Student: The target is a bacterial AraC-type arabinose-binding/dimerisation domain-containing protein.

Target sequence: MQTASIFQNVTFQDKKPKMDLLLETNGSKEYRLAFAEGQYLKEHTTAASIIVEIVEGNIDFGVNGSKISLTKGMLVTLEPNVPHDLFAITQSIVRLSIHKKD

Starting minibinder: NNKGKGKHAGKRKRLLKRAKRLIARVKRKQRITLAEKQEIQMLFAMLLALAEEDGDEEAIEEILDVELNYKLLVIGFEVEQ

Backbone model:
């Protein structure tokens, strides 16, 4: 059994969001993204299916040319290779789940 | 223009160049080996330690940005033997 805390030892960087691996299993990797207010994670793709959960705060989530405001408890799933970006309207903590194939 | 500060500026410059070159190779081939992952992780650890010792805040921010972009690139990859 592995455990991690999404809230313990969270730190924020001056310019860019901080990305930390919390847990890894055979089927998934679980990351924390810590955003100070106003930080931007620029548009990118991931070569795996992902789930993005807003654990705290407010993220302006960009996908397919649209922006969606996400707040605490909201989740988004994306298929592999779908471009997306994240802007922290307020200081935010985001959980990113990477779903390994097979 | 030498923006590097501190006694490790030359070493940091060489290590960062090495890290960027490895990341560029990983990006071109779209796959990463365990050896490459381990070297890149070691390079970032060394870079951050040296930049903090030198008190070079601009270098710290650059290193963290490169590391974040590397993490985003590889989080969907399987690690090869």
């Amino acid at each position: 059994m592995q455990t991690a805390s999404i809230f313990q030892n969270v730190t924020f960087q001056d310019k860019k969001p901080k990305m930390d691996l919390l847990l890894e299993t055979n089927g998934s990797k679980e990351y924390r993204l810590a955003f100070a207010e106003g930080q931007y994670l620029k548009e990118h793709t991931t070569a795996a299916s992902i789930i993005v959960e807003i654990v705290e705060g407010n993220i302006d989530f960009g996908v397919n040319g649209s922006k969606i405001s996400l707040t605490k408890g909201m989740l988004v799933t994306l298929e592999p290779n779908v471009p997306h970006d994240l802007f922290a309207i307020t200081q935010s903590i985001v959980r990113l789940s990477i779903h390994k194939k097979d | 223009n030498n923006k590097g500060k501190g006694k490790h500026a030359g070493k940091r410059k060489r290590l960062l160049k090495r890290a960027k070159r490895l990341i560029a190779r990983v990006k071109r081939k779209q796959r990463i080996t365990l050896a490459e992952k381990q070297e890149i992780q070691m390079l970032f650890a060394m870079l951050l330690a040296l930049a903090e010792e030198d008190g070079d805040e601009e270098a710290i921010e650059e290193i963290l940005d490169v590391e974040l972009n590397y993490k985003l690139l590889v989080i969907g990859f399987e690690v090869e033997q």

Every structure and outcome here reflects how a prediction model sees the interface, not a measurement.

The first mutant is E61→R + L68→M. How does it fare?

Tutor: Binder E61 rests against target K15, near the like-charged D14, while L68 touches target P17, M19 and L41. The mutant is predicted to bind worse. R61 still meets K15, but M68 keeps only L41, so lost nonpolar contact may outweigh any relief from repulsion. The starting design remains our baseline, the best so far.

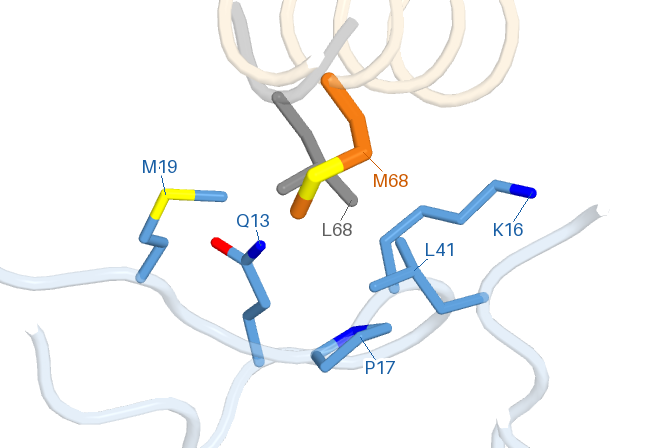
L68→M near target Q13, K16, P17, M19 and L41, with the old side chain gray, the new one orange and target residues blue. Only one of the repeated predictions is pictured each time, with dashes for its possible hydrogen bonds; the text follows the consensus of the predictions, so the two can differ.

Student: What about L68→M + F77→A?

Tutor: Binder L68 starts as before, and F77, in a loop, lies against target A47. Predicted binding is stronger, and this becomes the baseline. M68 meets target K16, P17 and L41, while A77 only grazes A47. Binder Q30 now touches A47 and hydrogen-bonds to target N81. Removing the bulky ring may let Q30 approach, though neither change is tested alone.

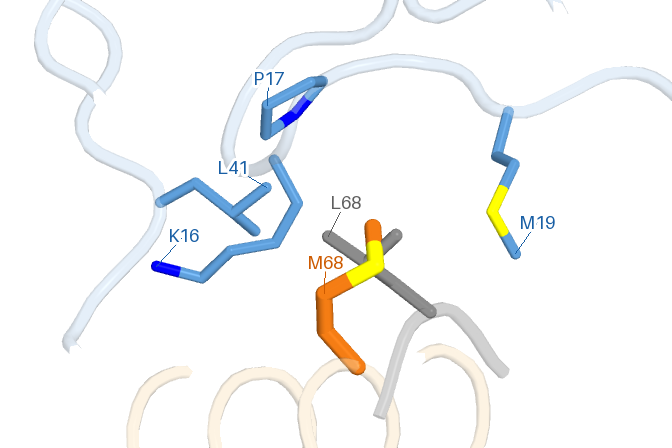
L68→M beside target K16, P17, M19 and L41.

Student: And L64→A + L73→E?

Tutor: Binder L64 leans on target K15 and K16, and L73 shares a backbone hydrogen bond with target A47. The pair is expected to hurt. A64 reaches only K16, and E73 lies against target H44. Binder Q30 loses its bond to target N81, and binder D65 its salt bridge to target K42. Those losses may outweigh the packing gained elsewhere.

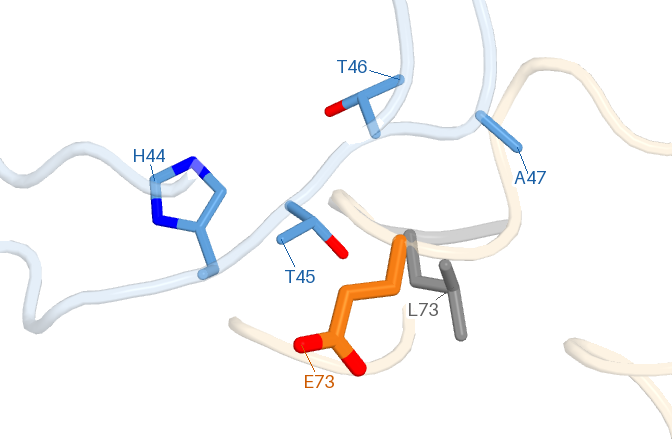
L73→E alongside target H44, T45, T46 and A47.

Student: What happens with D65→T + N69→Q?

Tutor: Binder D65 forms salt bridges with target K16 and K42, and N69 hydrogen-bonds to the backbone of target E43. This mutant is more likely to bind, by the model, so both changes carry forward. T65 hydrogen-bonds to K16 and stays against K42. Q69 keeps the E43 bond and adds contact with target H44. Glutamine's extra reach may compensate for the lost salt bridges, but the contributions can't be separated.

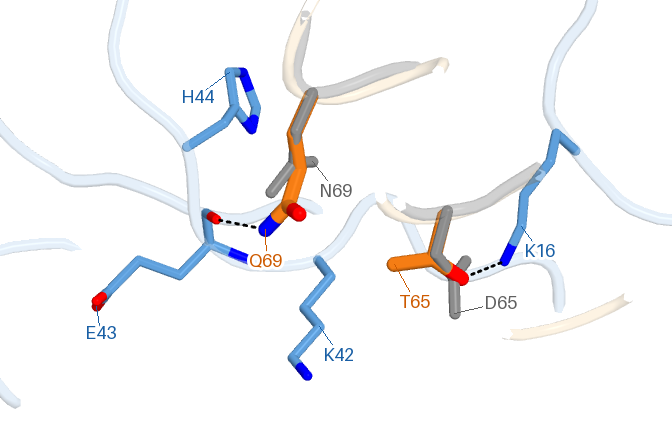
D65→T + N69→Q with target K16, K42, E43 and H44.

Student: Where does L73→D + G76→E lead?

Tutor: Binder L73 shares backbone hydrogen bonds with target T45 and A47, and G76 grazes target T46, A47, A48 and I98. The mutant is predicted to bind far worse. The binder shifts, leaving D73 bonded only to the A47 backbone and E76 near the like-charged target E24. Despite some new contacts, binder Q30 and T65 lose their bonds to target N81 and K16. Crowding and repulsion may both contribute.

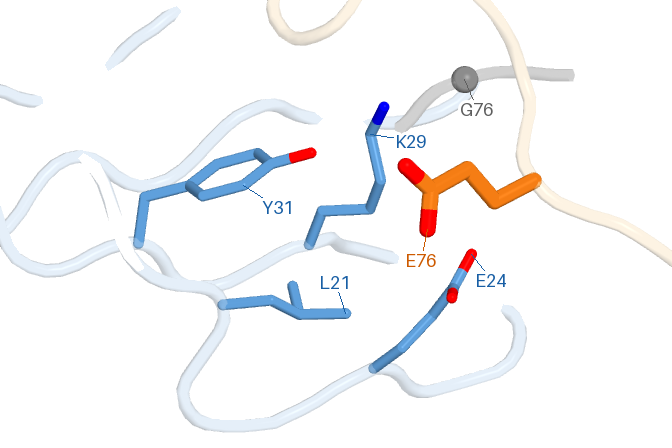
G76→E near target L21, E24, K29 and Y31, with the old binder laid onto the new pose.

Student: How does I60→L + E61→M compare?

Tutor: Binder I60 brushes target K15, and in this baseline E61 forms a salt bridge with target K16. Predicted binding is weaker. Both new side chains settle against K15, but methionine cannot pair with a charge, which probably costs more than the packing returns.

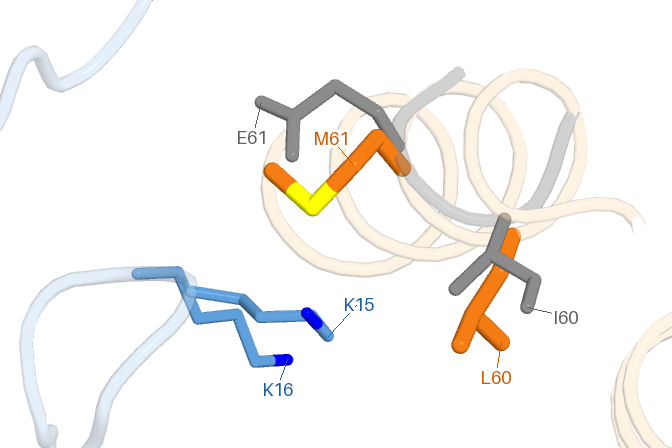
I60→L + E61→M next to target K15 and K16.

Student: What does L72→I + I75→A do?

Tutor: Binder L72 sits against target L41 and H44, with a backbone hydrogen bond to T46. Binder I75 covers target Y31 and I98, with a backbone bond to K29. The mutant is inferior by the score. I72 adds target M19 but loses the T46 bond, A75 no longer reaches I98, and binder L73 loses its backbone bonds to target T45 and A47. A looser hold on that loop and less nonpolar coverage are both plausible causes.

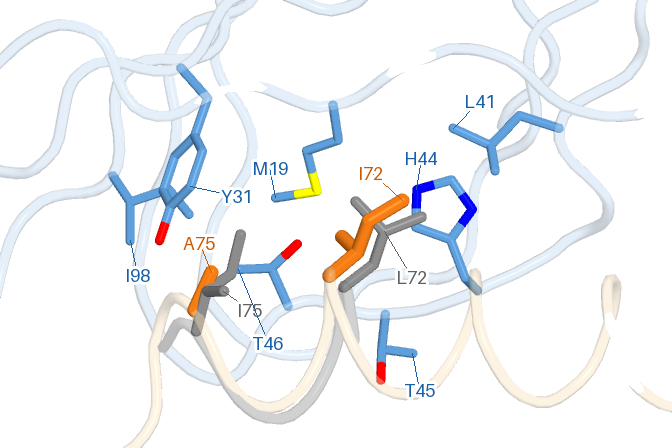
L72→I + I75→A among target M19, Y31, L41, H44, T46 and I98.

Student: And L64→E + G76→A?

Tutor: Binder L64 lies along target K15 and K16, while G76 lightly touches target T46, A47, A48 and I98. By the model, this mutant is far less likely to bind. It has no reliable placement, so new contacts can't be read. Even a methyl group may crowd position 76, although losing the leucine could also matter.

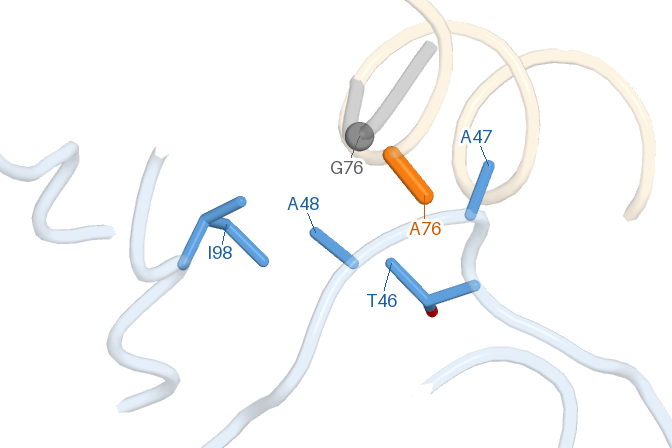
G76→A laid onto the earlier design's pose, near target T46, A47, A48 and I98.

Student: What about G76→K alone?

Tutor: Binder G76 sits close to that same target loop and I98, with no side chain to accommodate. The change is expected to hurt badly, and the model cannot settle on a binding arrangement. Here position 76 alone is responsible, which suggests that the helix passes too close to the target to fit a lysine.

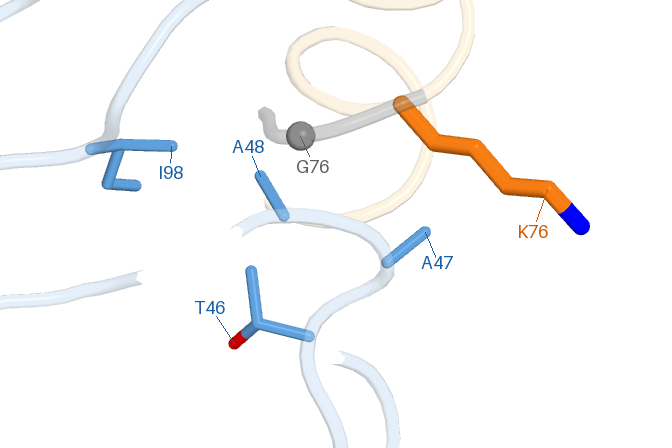
G76→K with target T46, A47, A48 and I98.

Student: How does A77→M fare?

Tutor: Binder A77 makes only glancing contact with target A47. The mutant is predicted to bind better and becomes the baseline. M77 rests against A47, which binder Q30 no longer does, and binder M68 regains target P17. A flexible, nonpolar side chain probably covers the small alanine more fully.

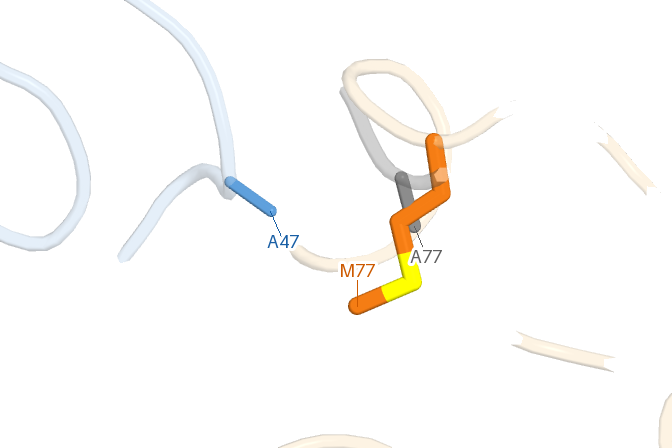
A77→M beside target A47.

Student: What comes of K71→W?

Tutor: Binder K71 lies against target M19. With tryptophan, predicted binding is weaker. The ring hardly meets M19, and the salt bridge from binder E61 to target K16 disappears. Lysine's flexible hydrocarbon stem may follow this surface better than a rigid ring can.

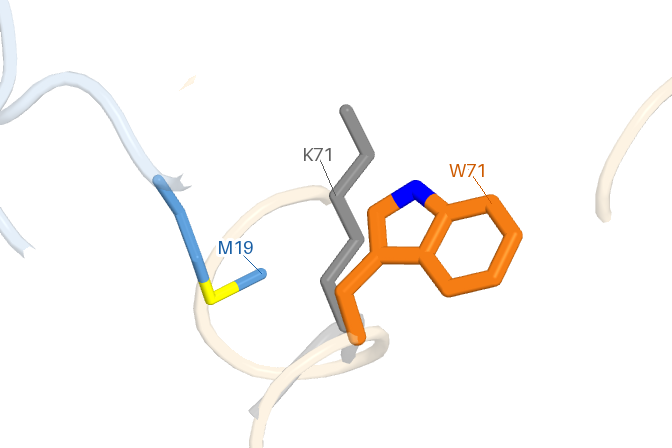
K71→W next to target M19.

Student: And K27→T + G76→Y?

Tutor: Binder K27, on the first helix, skims target T45, and G76 lies near target T46, A47, A48 and I98. The mutant is far inferior by the score, with no dependable pose. Crowding by tyrosine would fit the other results at 76, though a contribution from T27 can't be excluded.

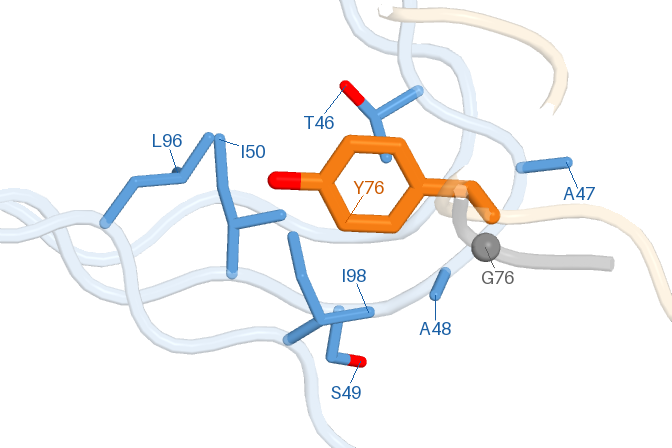
G76→Y laid onto the earlier design's pose, among target T46, A47, A48, I50, L96 and I98.

Student: What happens with L72→S + G76→W?

Tutor: Binder L72 holds target L41, H44 and T46, and G76 sits a helical turn along, by the target's A47. The pair is predicted to bind much worse, and its placement is too uncertain to give contacts. Serine probably gives up nonpolar packing while tryptophan adds bulk where there is little room.

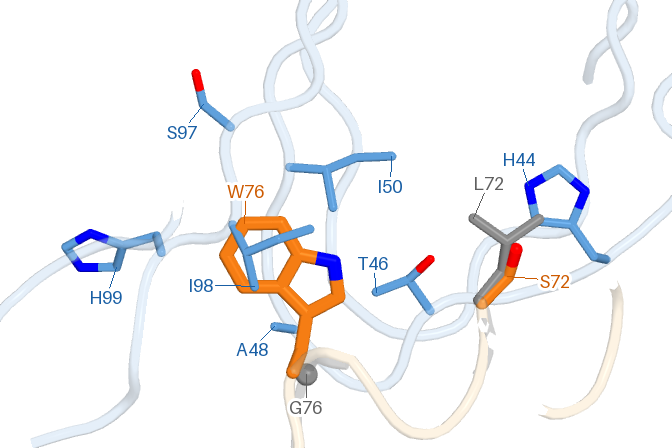
L72→S + G76→W laid onto the earlier design's pose, near target H44, T46, A48, I50 and I98.

Student: How about K27→R + L64→F?

Tutor: Binder K27 just reaches target T45, and L64 contacts target K15 and K16. This mutant is less likely to bind, by the model. The new residues keep those partners, but binder I60, E61 and M68 lose their links to target K15, K16 and P17 respectively. The larger ring may unsettle its neighbours, and added contact with target M19 apparently doesn't compensate.

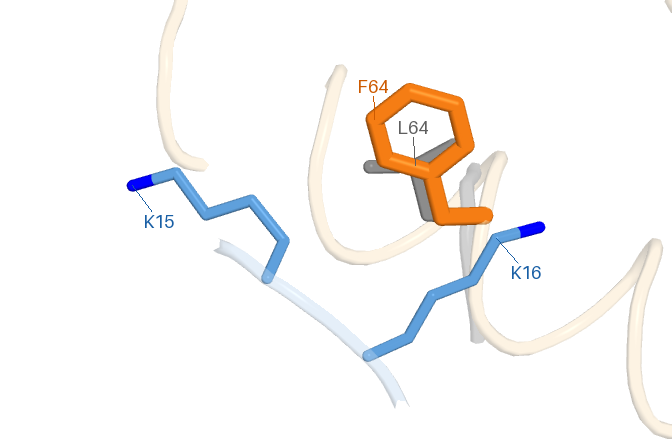
L64→F alongside target K15 and K16.

Student: What does Q69→S do?

Tutor: Binder Q69 hydrogen-bonds to the backbone of target E43 and leans on H44. The change is expected to hurt. S69 loses the bond and scarcely touches H44. Serine is probably too short, since both asparagine and glutamine reach that backbone.

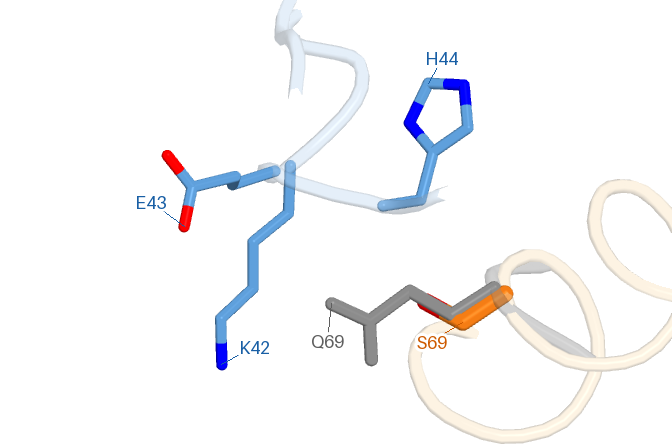
Q69→S near target K42, E43 and H44.

Student: And L72→W?

Tutor: Binder L72 fits against target L41 and H44, its backbone bonded to T46. Predicted binding is far weaker. W72 keeps those contacts and adds target M19, L33 and L96, but binder I60 comes away from target K15, and binder L64 from K15 and K16. The large ring may lever the start of the helix off the target, so a local gain can cost the wider fit.

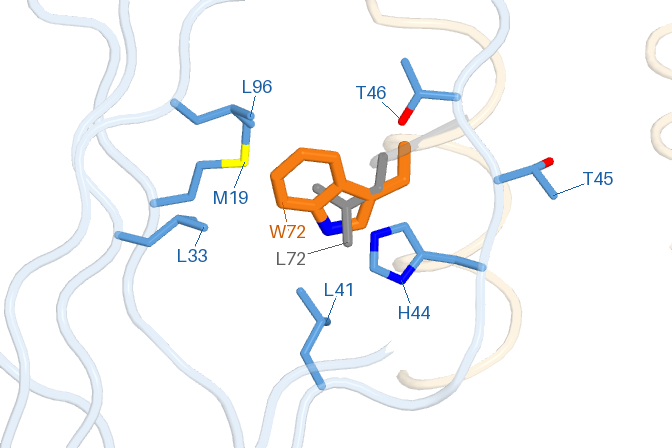
L72→W among target M19, L33, L41, H44, T46 and L96.

Student: Which design comes out best overall?

Tutor: The one carrying D65→T + L68→M + N69→Q + F77→M, which is predicted to bind far better than the start and has a confidently modelled interface.

Final sequence: NNKGKGKHAGKRKRLLKRAKRLIARVKRKQRITLAEKQEIQMLFAMLLALAEEDGDEEAIEEILTVEMQYKLLVIGMEVEQ

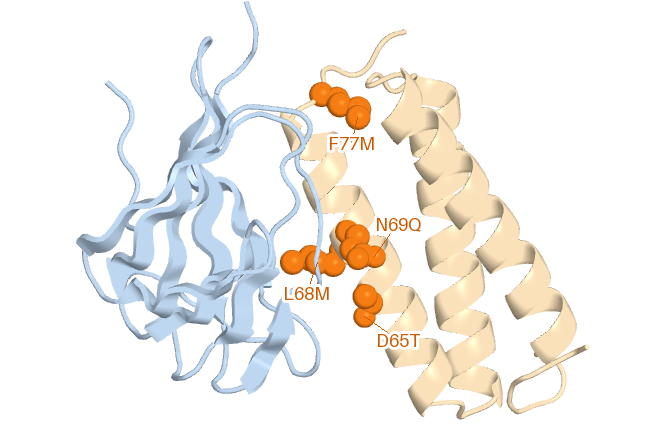
The final complex, with the target pale blue, the binder pale orange and side chains that differ from the start as orange spheres.

Student: So what does this target want from a binder?

Tutor: The predictions favor a third helix that stays seated along its length. Near its start, acidic E57 and E61 pair with target K15 and K16, while aliphatic I60 and L64 lie against that lysine patch. In the middle, polar T65 bonds to target K16, and Q69 is long enough to reach the target's E43 backbone and H44.

Nonpolar contact comes from binder M68, the stem of K71, L72 and I75, which together cover target P17, M19, Y31, L41 and I98. The backbone at binder 72 and 73 holds the target's T45 to A47 loop, with M77 on A47 and binder Q30 bonded to target N81.

Above all, the predictions favor keeping glycine at 76 and leucine at 72. They argue against large rings at 71 and 72, and possibly 64, against serine at 69, and against giving up the charge pair at 61 or the loop's backbone bonds for extra packing.